Interviewer: The target is ribosome hibernation promoting factor from a Hyphomicrobiales bacterium, possibly only one domain of it.
Target sequence: MQIQITGKQMDIGTAFREHITTNVTNIVSKYFDDGRASAHVTIIKEGRTFTAECALHLDSGMNLNSHFKDTDAYSAMDEAAEKLDKRLRRYKRRLKNHHQNNGNPIKMMEVSDIIIAASDDHVDEPVDLSPVIVAETTTKISELSVGEAVMQMDISDSPFLVFKNGGGNAINIVYRRDDGNIGWINPAG
Starting binder, a minibinder of 65 residues: GYYKGLEKMVKEAARLVFEEPDKYTYEEHKKKFKELAEKYGQYGAYGHIRDLADAAEIVKKQNQQ

A model of the two together, with the target as the first chain:
Amino acid sequence: MQIQITGKQMDIGTAFREHITTNVTNIVSKYFDDGRASAHVTIIKEGRTFTAECALHLDSGMNLNSHFKDTDAYSAMDEAAEKLDKRLRRYKRRLKNHHQNNGNPIKMMEVSDIIIAASDDHVDEPVDLSPVIVAETTTKISELSVGEAVMQMDISDSPFLVFKNGGGNAINIVYRRDDGNIGWINPAG
Amino acid sequence: GYYKGLEKMVKEAARLVFEEPDKYTYEEHKKKFKELAEKYGQYGAYGHIRDLADAAEIVKKQNQQ
């Protein structure tokens, strides 16, 4: 398993590097064989706080993120890893479930992924959502209000979110600014 | 900070999506967005590269109408 570790505004010492590597490897090995995933871990020091960001890339094309901020770098990493573990557990459970997901689940296709969204139980949503074309246009960009997009970004712990705003098909992007506010990119409509 | 690189990456990606959607093919867009994420150390963006490429395709189609 490849794990890249980057320190921003701090050096990552040998002990912390091993802690990060062990933590991520142990979590991923619960759900996948070695060599089926790669990870980028970034530890960012800002004054007296540390942010740990984990970005996991699966061979299936699925990507899972987590981050956590704390005044202790080890705690920040441990909490981010725990979030990653929870996301992997949900993801693995969804792959196993065939029960119908009454929402339109995340349909991931092809090219890089065959991830069919699944609920806590076994969910099967075959037919109208599985052609080869779905593989090319895997995740549909959701139509959301800006407020809904910000909430979804918060819930999913995503760094930014691409969405269709309003009743039109206008593509917008929301993202987190360094000052704690939300940036909103709205091309002239 | 963590979000300064993110903001820069998102703004450059948005330029490709909204101002130059026709400049690259879908696969070239994915490569470009991955390069942007790496340039700014935003590895959390890897899970959203496809969304950006899909957005560029949508904008491209909208501009043809």
Every structure and every verdict on binding here is calculated, and none has been measured. Each step makes its mutations together on the reference, the best design so far, which at first is the starting binder. Should I expect Tyr46 to Phe with Ile58 to Leu, both on the binder's helix 3, to boost binding?

Designer: No, the prediction is no change, so the reference stays. Tyr46 lies against the target's His40, and Phe46 keeps that contact and adds the target's His57. Ile58 covers the target's Ile171, and so does Leu58. Both swaps preserve the nonpolar or aromatic character of the side chain, which probably explains the tie.

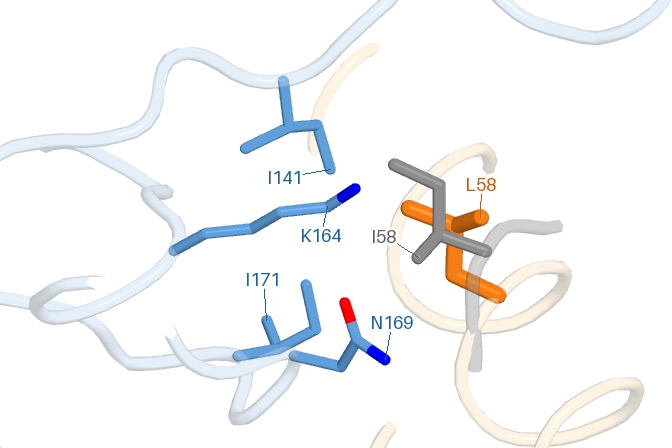
Binder mutation Ile58 to Leu, with the old side chain gray, the new one orange, and the target's Ile141, Lys164, Asn169 and Ile171 blue. These views use one predicted model apiece and draw its polar contacts as dashes; the text goes by what most predictions agree on, which may be fewer bonds.

Interviewer: Next, estimate whether Tyr2 to Arg, in the N-terminal loop, with Ala55 to Phe, on helix 3, improves, impairs or maintains binding.

Designer: It likely maintains binding, and the reference is unchanged. Tyr2 touches the target's Ile44 and Glu53. Arg2 instead forms a salt bridge with Glu53 and a hydrogen bond to the target's His67. Ala55 only grazes the target's Ile141, Val162 and Ile171, while Phe55 rests firmly on all three. The binder also shifts, and Phe18 loses the target's Ile185, so gains and losses may offset each other.

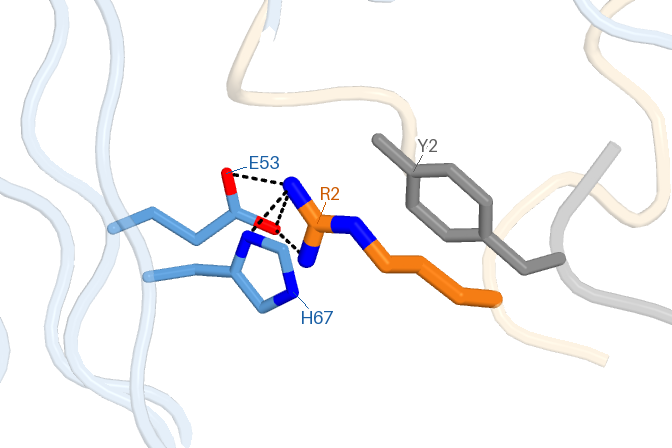
Binder mutation Tyr2 to Arg near the target's Glu53 and His67, with the old binder laid onto the new pose.

Interviewer: Is the binding of the binder to the target lower or higher after Tyr46 to Glu and His48 to Phe, both on helix 3?

Designer: Lower, by prediction, so the reference stays. Glu46 still touches the target's His40. His48 spans the target's Pro159 and Phe160, but Phe48 keeps only Phe160. The pose moves too, and Ala45 loses its contact with Phe160. These contacts don't show which mutation does the damage, though Phe46 is tolerated in the first step, so an aromatic ring at 46 is at least acceptable.

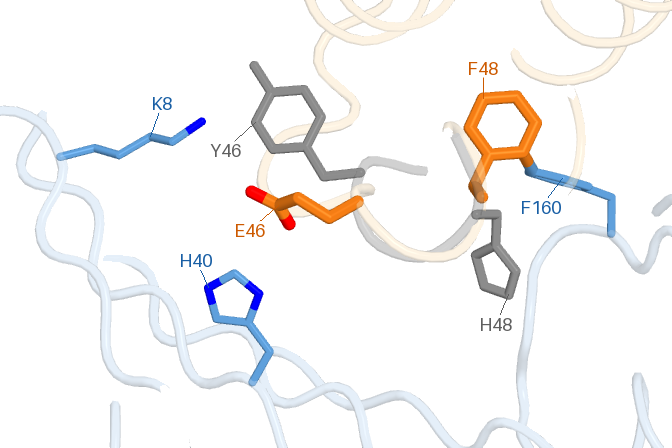
Binder mutations Tyr46 to Glu and His48 to Phe near the target's Lys8, His40 and Phe160, with the old binder laid onto the new pose.

Interviewer: Is Ala45 to Gln with Ala55 to Val, again on helix 3, likely to be harmful to binding?

Designer: Yes, the model expects a large loss, and the reference stays. Ala45 sits against the target's Phe160, whereas Gln45 touches Pro159 instead. Val55 makes fuller contact with the target's Val162 and Ile171 than Ala55 does. One possible reason for the loss is that a long polar side chain suits position 45 poorly, but the two changes are not separated.

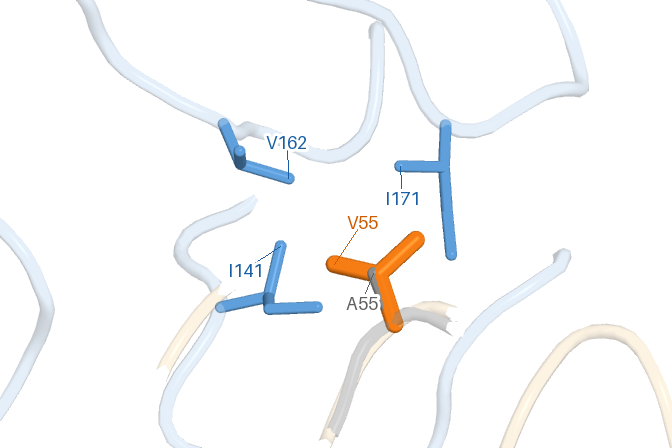
Binder mutation Ala55 to Val near the target's Ile141, Val162 and Ile171, with the old binder laid onto the new pose.

Interviewer: In terms of binding, is the variant with Tyr3 to Phe, in the N-terminal loop, and Ala45 to Ser an improvement or a regression over the reference?

Designer: Neither; it is predicted to perform on par, and the reference stays. Tyr3 lies against the target's Arg176 and Asp178, and Phe3 keeps only Arg176. Ser45 merely grazes Pro159 and Phe160, where Ala45 had a firmer hold on Phe160. Ser is nearly as small as Ala, which may be why position 45 accepts it.

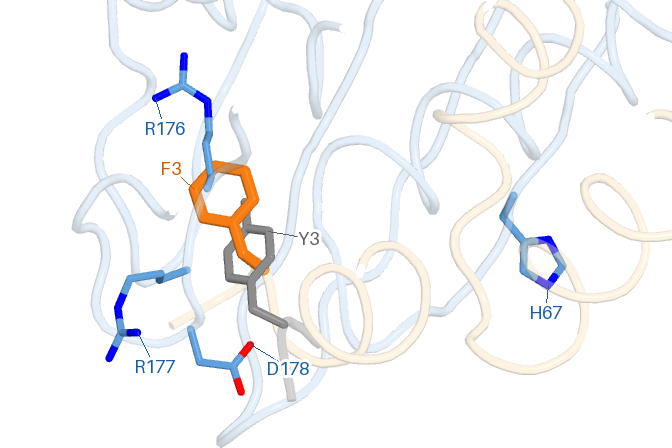
Binder mutation Tyr3 to Phe near the target's His67, Arg176, Arg177 and Asp178.

Interviewer: Should I expect Phe18 to Leu, on helix 1, with Asp51 to Asn, on helix 3, to boost binding?

Designer: No, expect no change; the reference carries on. Phe18 fills a greasy patch made by the target's Ile171, Ile173, Ile185 and Pro187. Leu18 holds on to Ile171 and Pro187. Asp51 rests on the target's Val162, and Asn51 only grazes it. Leu is still a sizeable nonpolar side chain, which probably limits the cost at position 18.

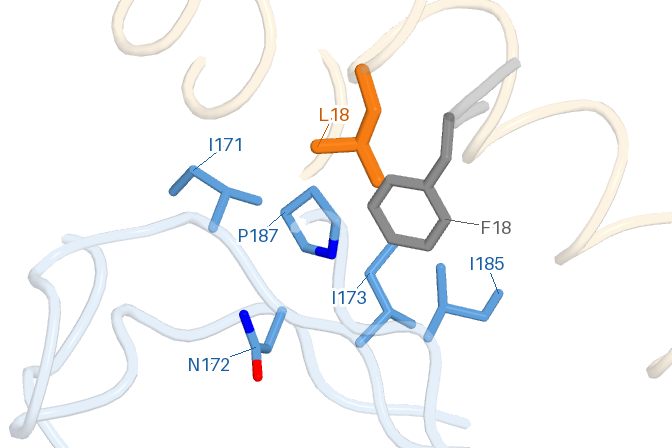
Binder mutation Phe18 to Leu near the target's Ile171, Asn172, Ile173, Ile185 and Pro187.

Interviewer: Now estimate whether Phe18 to Val with Ala45 to Gly improves, impairs or maintains binding.

Designer: It likely impairs binding, and the reference stays. Val18 reaches only the target's Pro187, leaving Ile171, Ile173 and Ile185 uncovered. Gly45 has no side chain to offer the target's Phe160, and that contact disappears. The likely reason is lost nonpolar surface, though the pair can't say how much belongs to each position.

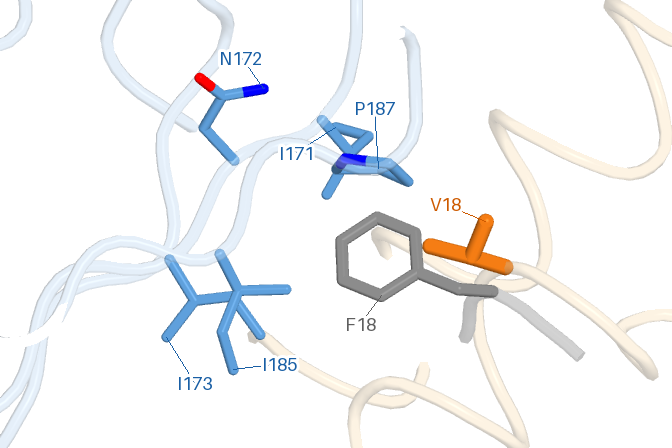
Binder mutation Phe18 to Val near the target's Ile171, Asn172, Ile173, Ile185 and Pro187.

Interviewer: Is binding lower or higher after Glu7 to Phe and Met9 to Trp, both on helix 1?

Designer: Much lower, according to the prediction, and the reference is kept. In the reference, Glu7 touches the target's Tyr175 and forms a salt bridge with Arg177, while Met9 covers Phe160. The variant gives no reliable placement on the target, so its new contacts can't be read. Phe7 carries no charge to pair with Arg177, which may be part of the problem.

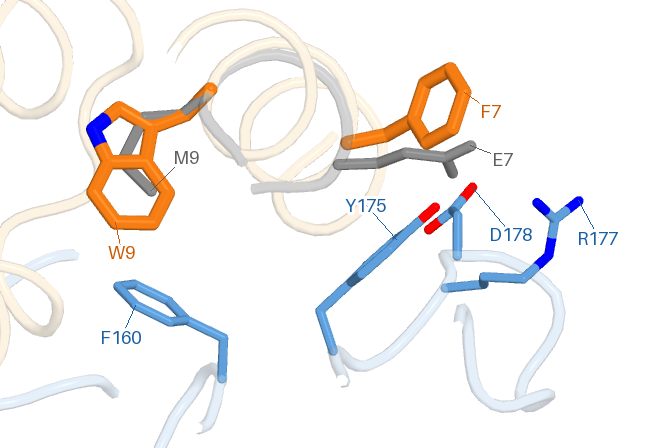
Binder mutations Glu7 to Phe and Met9 to Trp near the target's Phe160, Tyr175, Arg177 and Asp178, with the variant laid onto the earlier design's pose.

Interviewer: Is Tyr2 to Phe with Leu6 to Met, at the start of helix 1, likely to be harmful?

Designer: No, it is likely neutral, and the reference stays. Tyr2 touches the target's Ile44 and Glu53; Phe2 keeps Glu53 and trades Ile44 for His67. Leu6 sits on the target's Pro159, and Met6 covers Pro159 and Phe160. Both replacements are of similar size and remain largely nonpolar, which fits the modest effect.

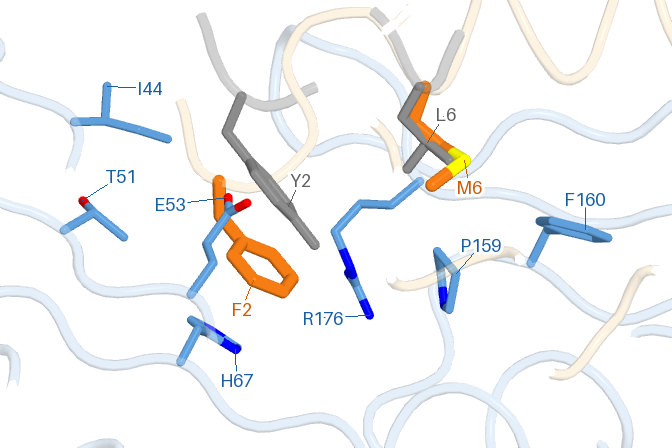
Binder mutations Tyr2 to Phe and Leu6 to Met near the target's Ile44, Thr51, Glu53, His67, Pro159, Phe160 and Arg176.

Interviewer: Is the variant with Leu6 to Asn and Gly44 to Arg, the latter on helix 3, an improvement or a regression over the reference?

Designer: An improvement, by prediction, so it becomes the new reference. Asn6 still touches the target's Pro159, and its side chain now hydrogen-bonds to the backbone of Pro159 and Arg176. Gly44 gives up a hydrogen bond from its own backbone to the target's Asn65, while Arg44 lies on Pro159. The pose shifts, and Tyr3 gains a hydrogen bond to the target's Asp157. The added polar contacts plausibly help, but neither mutation can claim the credit alone.

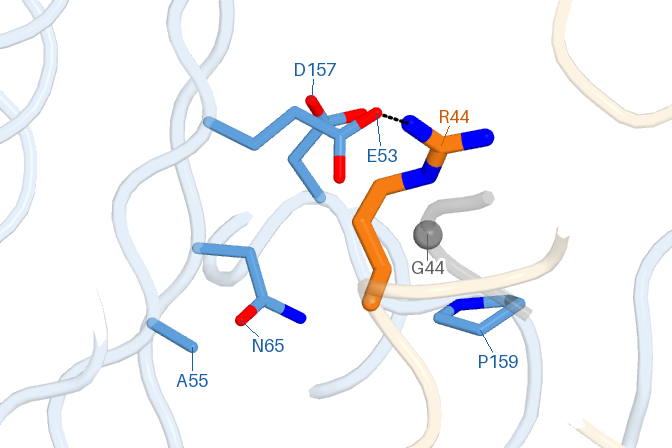
Binder mutation Gly44 to Arg near the target's Glu53, Ala55, Asn65, Asp157 and Pro159.

Interviewer: On that new reference, should I expect Tyr2 to Asn with Gln42 to Ile, in the loop before helix 3, to boost binding?

Designer: Yes, a boost is predicted, and this variant becomes the reference. Tyr2 now touches and hydrogen-bonds to the target's His67, and Asn2 loses all steady contact. Gln42 only skims the target's Pro159, whereas Ile42 settles against it. Arg44 also gains a hydrogen bond to the backbone of the target's Ser156. Nonpolar Ile beside Pro159 is a reasonable explanation, but the pair doesn't isolate it.

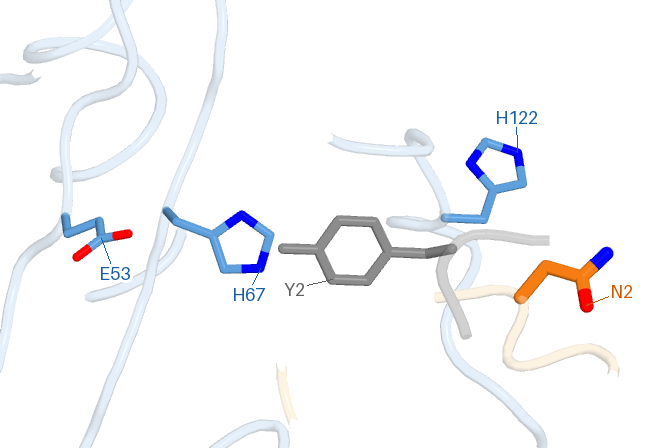
Binder mutation Tyr2 to Asn near the target's Glu53, His67 and His122.

Interviewer: Estimate whether Gly1 to Ser, at the N-terminus, with His48 to Gln improves, impairs or maintains binding.

Designer: It likely maintains binding, so the reference stays. Gly1 and Ser1 each make only a glancing contact, with the target's His122 and His67 respectively. His48 hydrogen-bonds to the target's Ser158 and lies on Phe160. Gln48 does both and adds a hydrogen bond to Phe160's backbone. Gln is also polar, which may be why it can stand in for His.

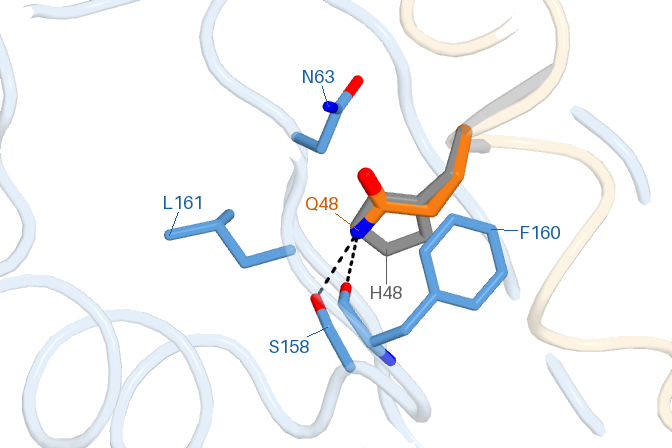
Binder mutation His48 to Gln near the target's Asn63, Ser158, Phe160 and Leu161, with the old binder laid onto the new pose.

Interviewer: Is binding lower or higher after Arg44 to Ile and Leu52 to Ile, both on helix 3?

Designer: Lower, the model suggests, and the reference stays. Arg44 touches the target's His67 and Pro159, and its side chain hydrogen-bonds to the backbone of Ser156 and Asp157. Ile44 touches only Phe160. Ile52 keeps Leu52's contacts with the target's Phe160 and Val162. The loss probably owes something to Ile44 being unable to form Arg's hydrogen bonds.

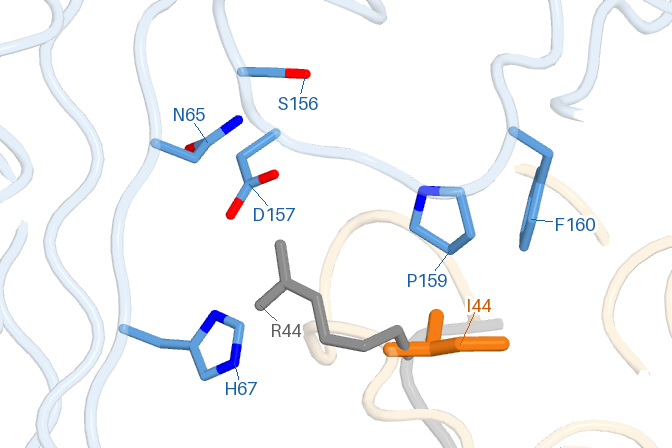
Binder mutation Arg44 to Ile near the target's Asn65, His67, Ser156, Asp157, Pro159 and Phe160.

Interviewer: Is Val10 to Ser, on helix 1, with Gln62 to Asp, near the end of helix 3, likely to be harmful?

Designer: Yes, it is likely harmful, and the reference is retained. Val10 covers the target's Phe160 and Tyr175, but Ser10 keeps only Tyr175. Gln62's side chain hydrogen-bonds to the backbone of the target's Asn169, and Asp62 has no steady contact. A small polar Ser is probably a poor substitute for Val against aromatic rings, though Asp62 may share the blame.

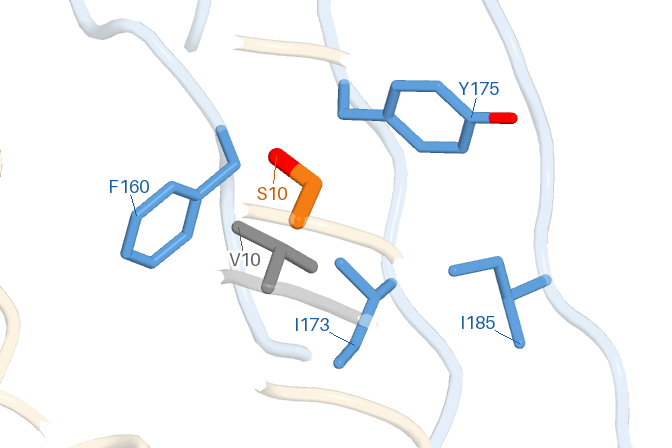
Binder mutation Val10 to Ser near the target's Phe160, Ile173, Tyr175 and Ile185.

Interviewer: Is the variant with Leu52 to Ala and Ala55 to Phe, both on helix 3, an improvement or a regression?

Designer: A large regression, by prediction, so the reference stays. Leu52 lies on the target's Phe160 and Val162, while Ala55 only grazes Ile141, Val162 and Ile171. The variant can't be placed dependably, so its contacts go unread. Phe55 is tolerated earlier, on a different reference and beside Arg2, so the loss of Leu52's nonpolar bulk is the likelier cause, though not a proven one.

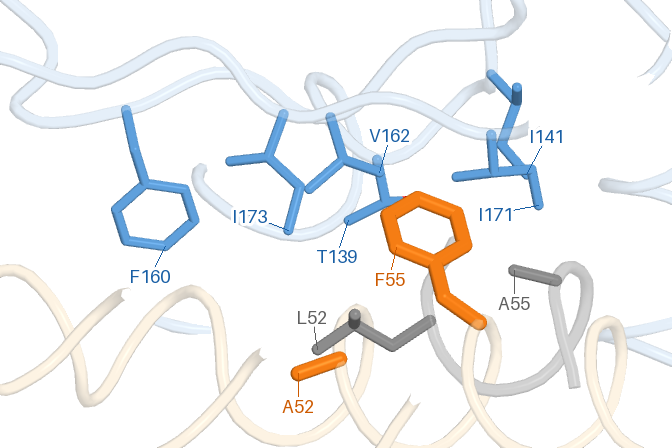
Binder mutations Leu52 to Ala and Ala55 to Phe near the target's Thr139, Ile141, Phe160, Val162, Ile171 and Ile173.

Interviewer: Should I expect Asn6 to Leu with Glu7 to Asp, both on helix 1, to boost binding?

Designer: No, expect a decline; the reference stays. Leu6 touches the target's Pro159 and Tyr175 but loses Asn6's hydrogen bonds to the backbone of Pro159 and Arg176. Glu7 forms a salt bridge with the target's Arg177, whereas Asp7 hydrogen-bonds to Tyr175 and loses that bridge. Asp has the same charge but a shorter side chain, which may explain the lost pairing.

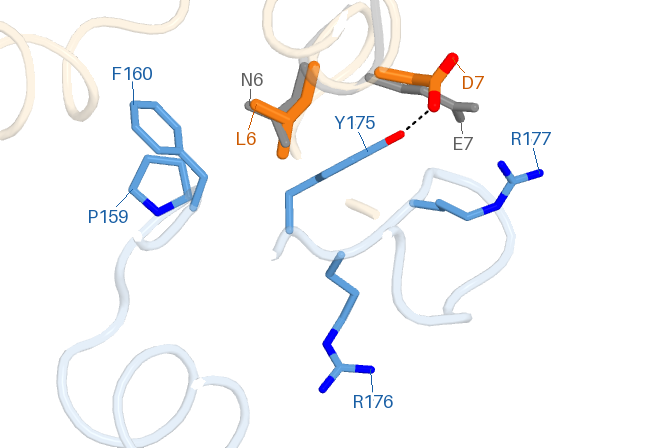
Binder mutations Asn6 to Leu and Glu7 to Asp near the target's Pro159, Phe160, Tyr175, Arg176 and Arg177, with the old binder laid onto the new pose.

Interviewer: Estimate the effect of Tyr43 to Leu with Val59 to Thr, both on helix 3.

Designer: It likely maintains binding, and the reference stays. Tyr43 has no steady contact in this reference, and Leu43 just grazes the target's Leu129. Val59 rests on the target's Ile171, and Thr59 lets go of it. Arg44 gains a salt bridge with the target's Asp157, which might compensate.

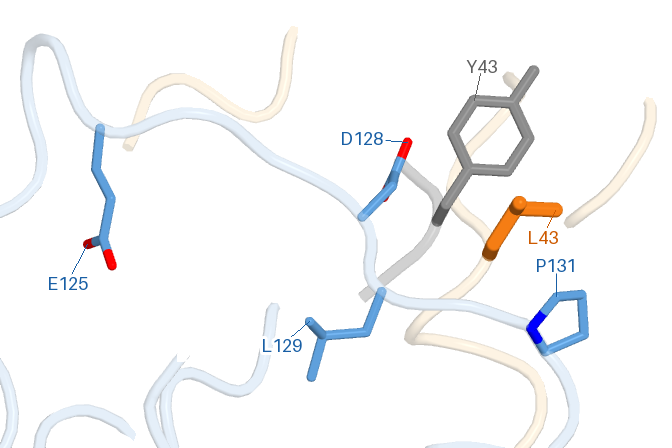
Binder mutation Tyr43 to Leu near the target's Glu125, Asp128, Leu129 and Pro131.

Interviewer: Is binding lower or higher after Tyr43 to Trp and Gly47 to Lys, also on helix 3?

Designer: Neither; it is predicted to be essentially the same, and the reference stays. Neither position has steady contact with the target before or after, so the tie is unsurprising.

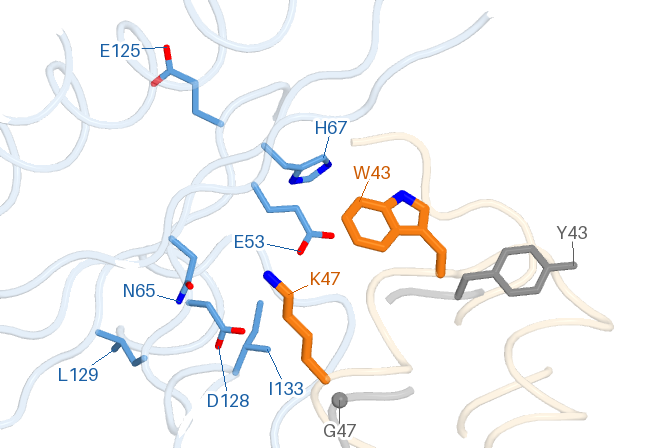
Binder mutations Tyr43 to Trp and Gly47 to Lys near the target's Glu53, Asn65, His67, Glu125, Asp128, Leu129 and Ile133.

Interviewer: Which design stands best overall?

Designer: The current reference, which carries Tyr2 to Asn, Leu6 to Asn, Gln42 to Ile and Gly44 to Arg. It is predicted to bind far better than the starting binder.
Best design: GNYKGNEKMVKEAARLVFEEPDKYTYEEHKKKFKELAEKYGIYRAYGHIRDLADAAEIVKKQNQQ

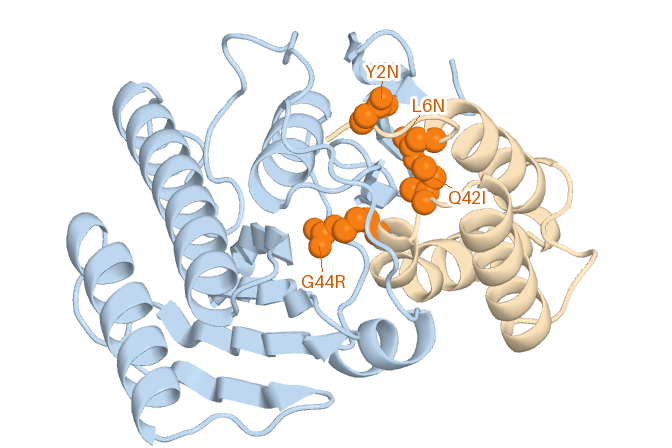
The whole final complex, with the target pale blue, the binder pale orange, and the side chains that differ from the start shown as orange spheres.

Interviewer: So what does this target want from a binder?

Designer: The predictions favor a nonpolar core with polar contacts around it. Val10, Met9 and Leu52 cover the target's Phe160 and its neighbors, and pairs that replace them with Ser, Trp or Ala score worse. Position 18 wants nonpolar bulk for the isoleucine patch: Leu is tolerated, while Val appears in a losing pair. Position 45 seems to want something small, Ala or Ser; Gln and Gly both come in losing pairs.

Around that core, Glu7 is worth keeping for the target's Arg177, since both pairs that change it lose. Asn6 and Arg44 suit the exposed backbone near Pro159 and Ser156, and Ile42 suits Pro159 itself, though each arrives with a partner. Position 48 accepts His or Gln, and Gln62 is best left alone, with the same caution about paired changes.

Positions 2, 43 and 47 look permissive, and 58 accepts Leu. Position 55 remains unclear, because Phe appears in both a neutral and a losing pair. Above all, avoid trimming or polarizing the side chains over Phe160 and the isoleucines, and avoid giving up the charge that meets Arg177.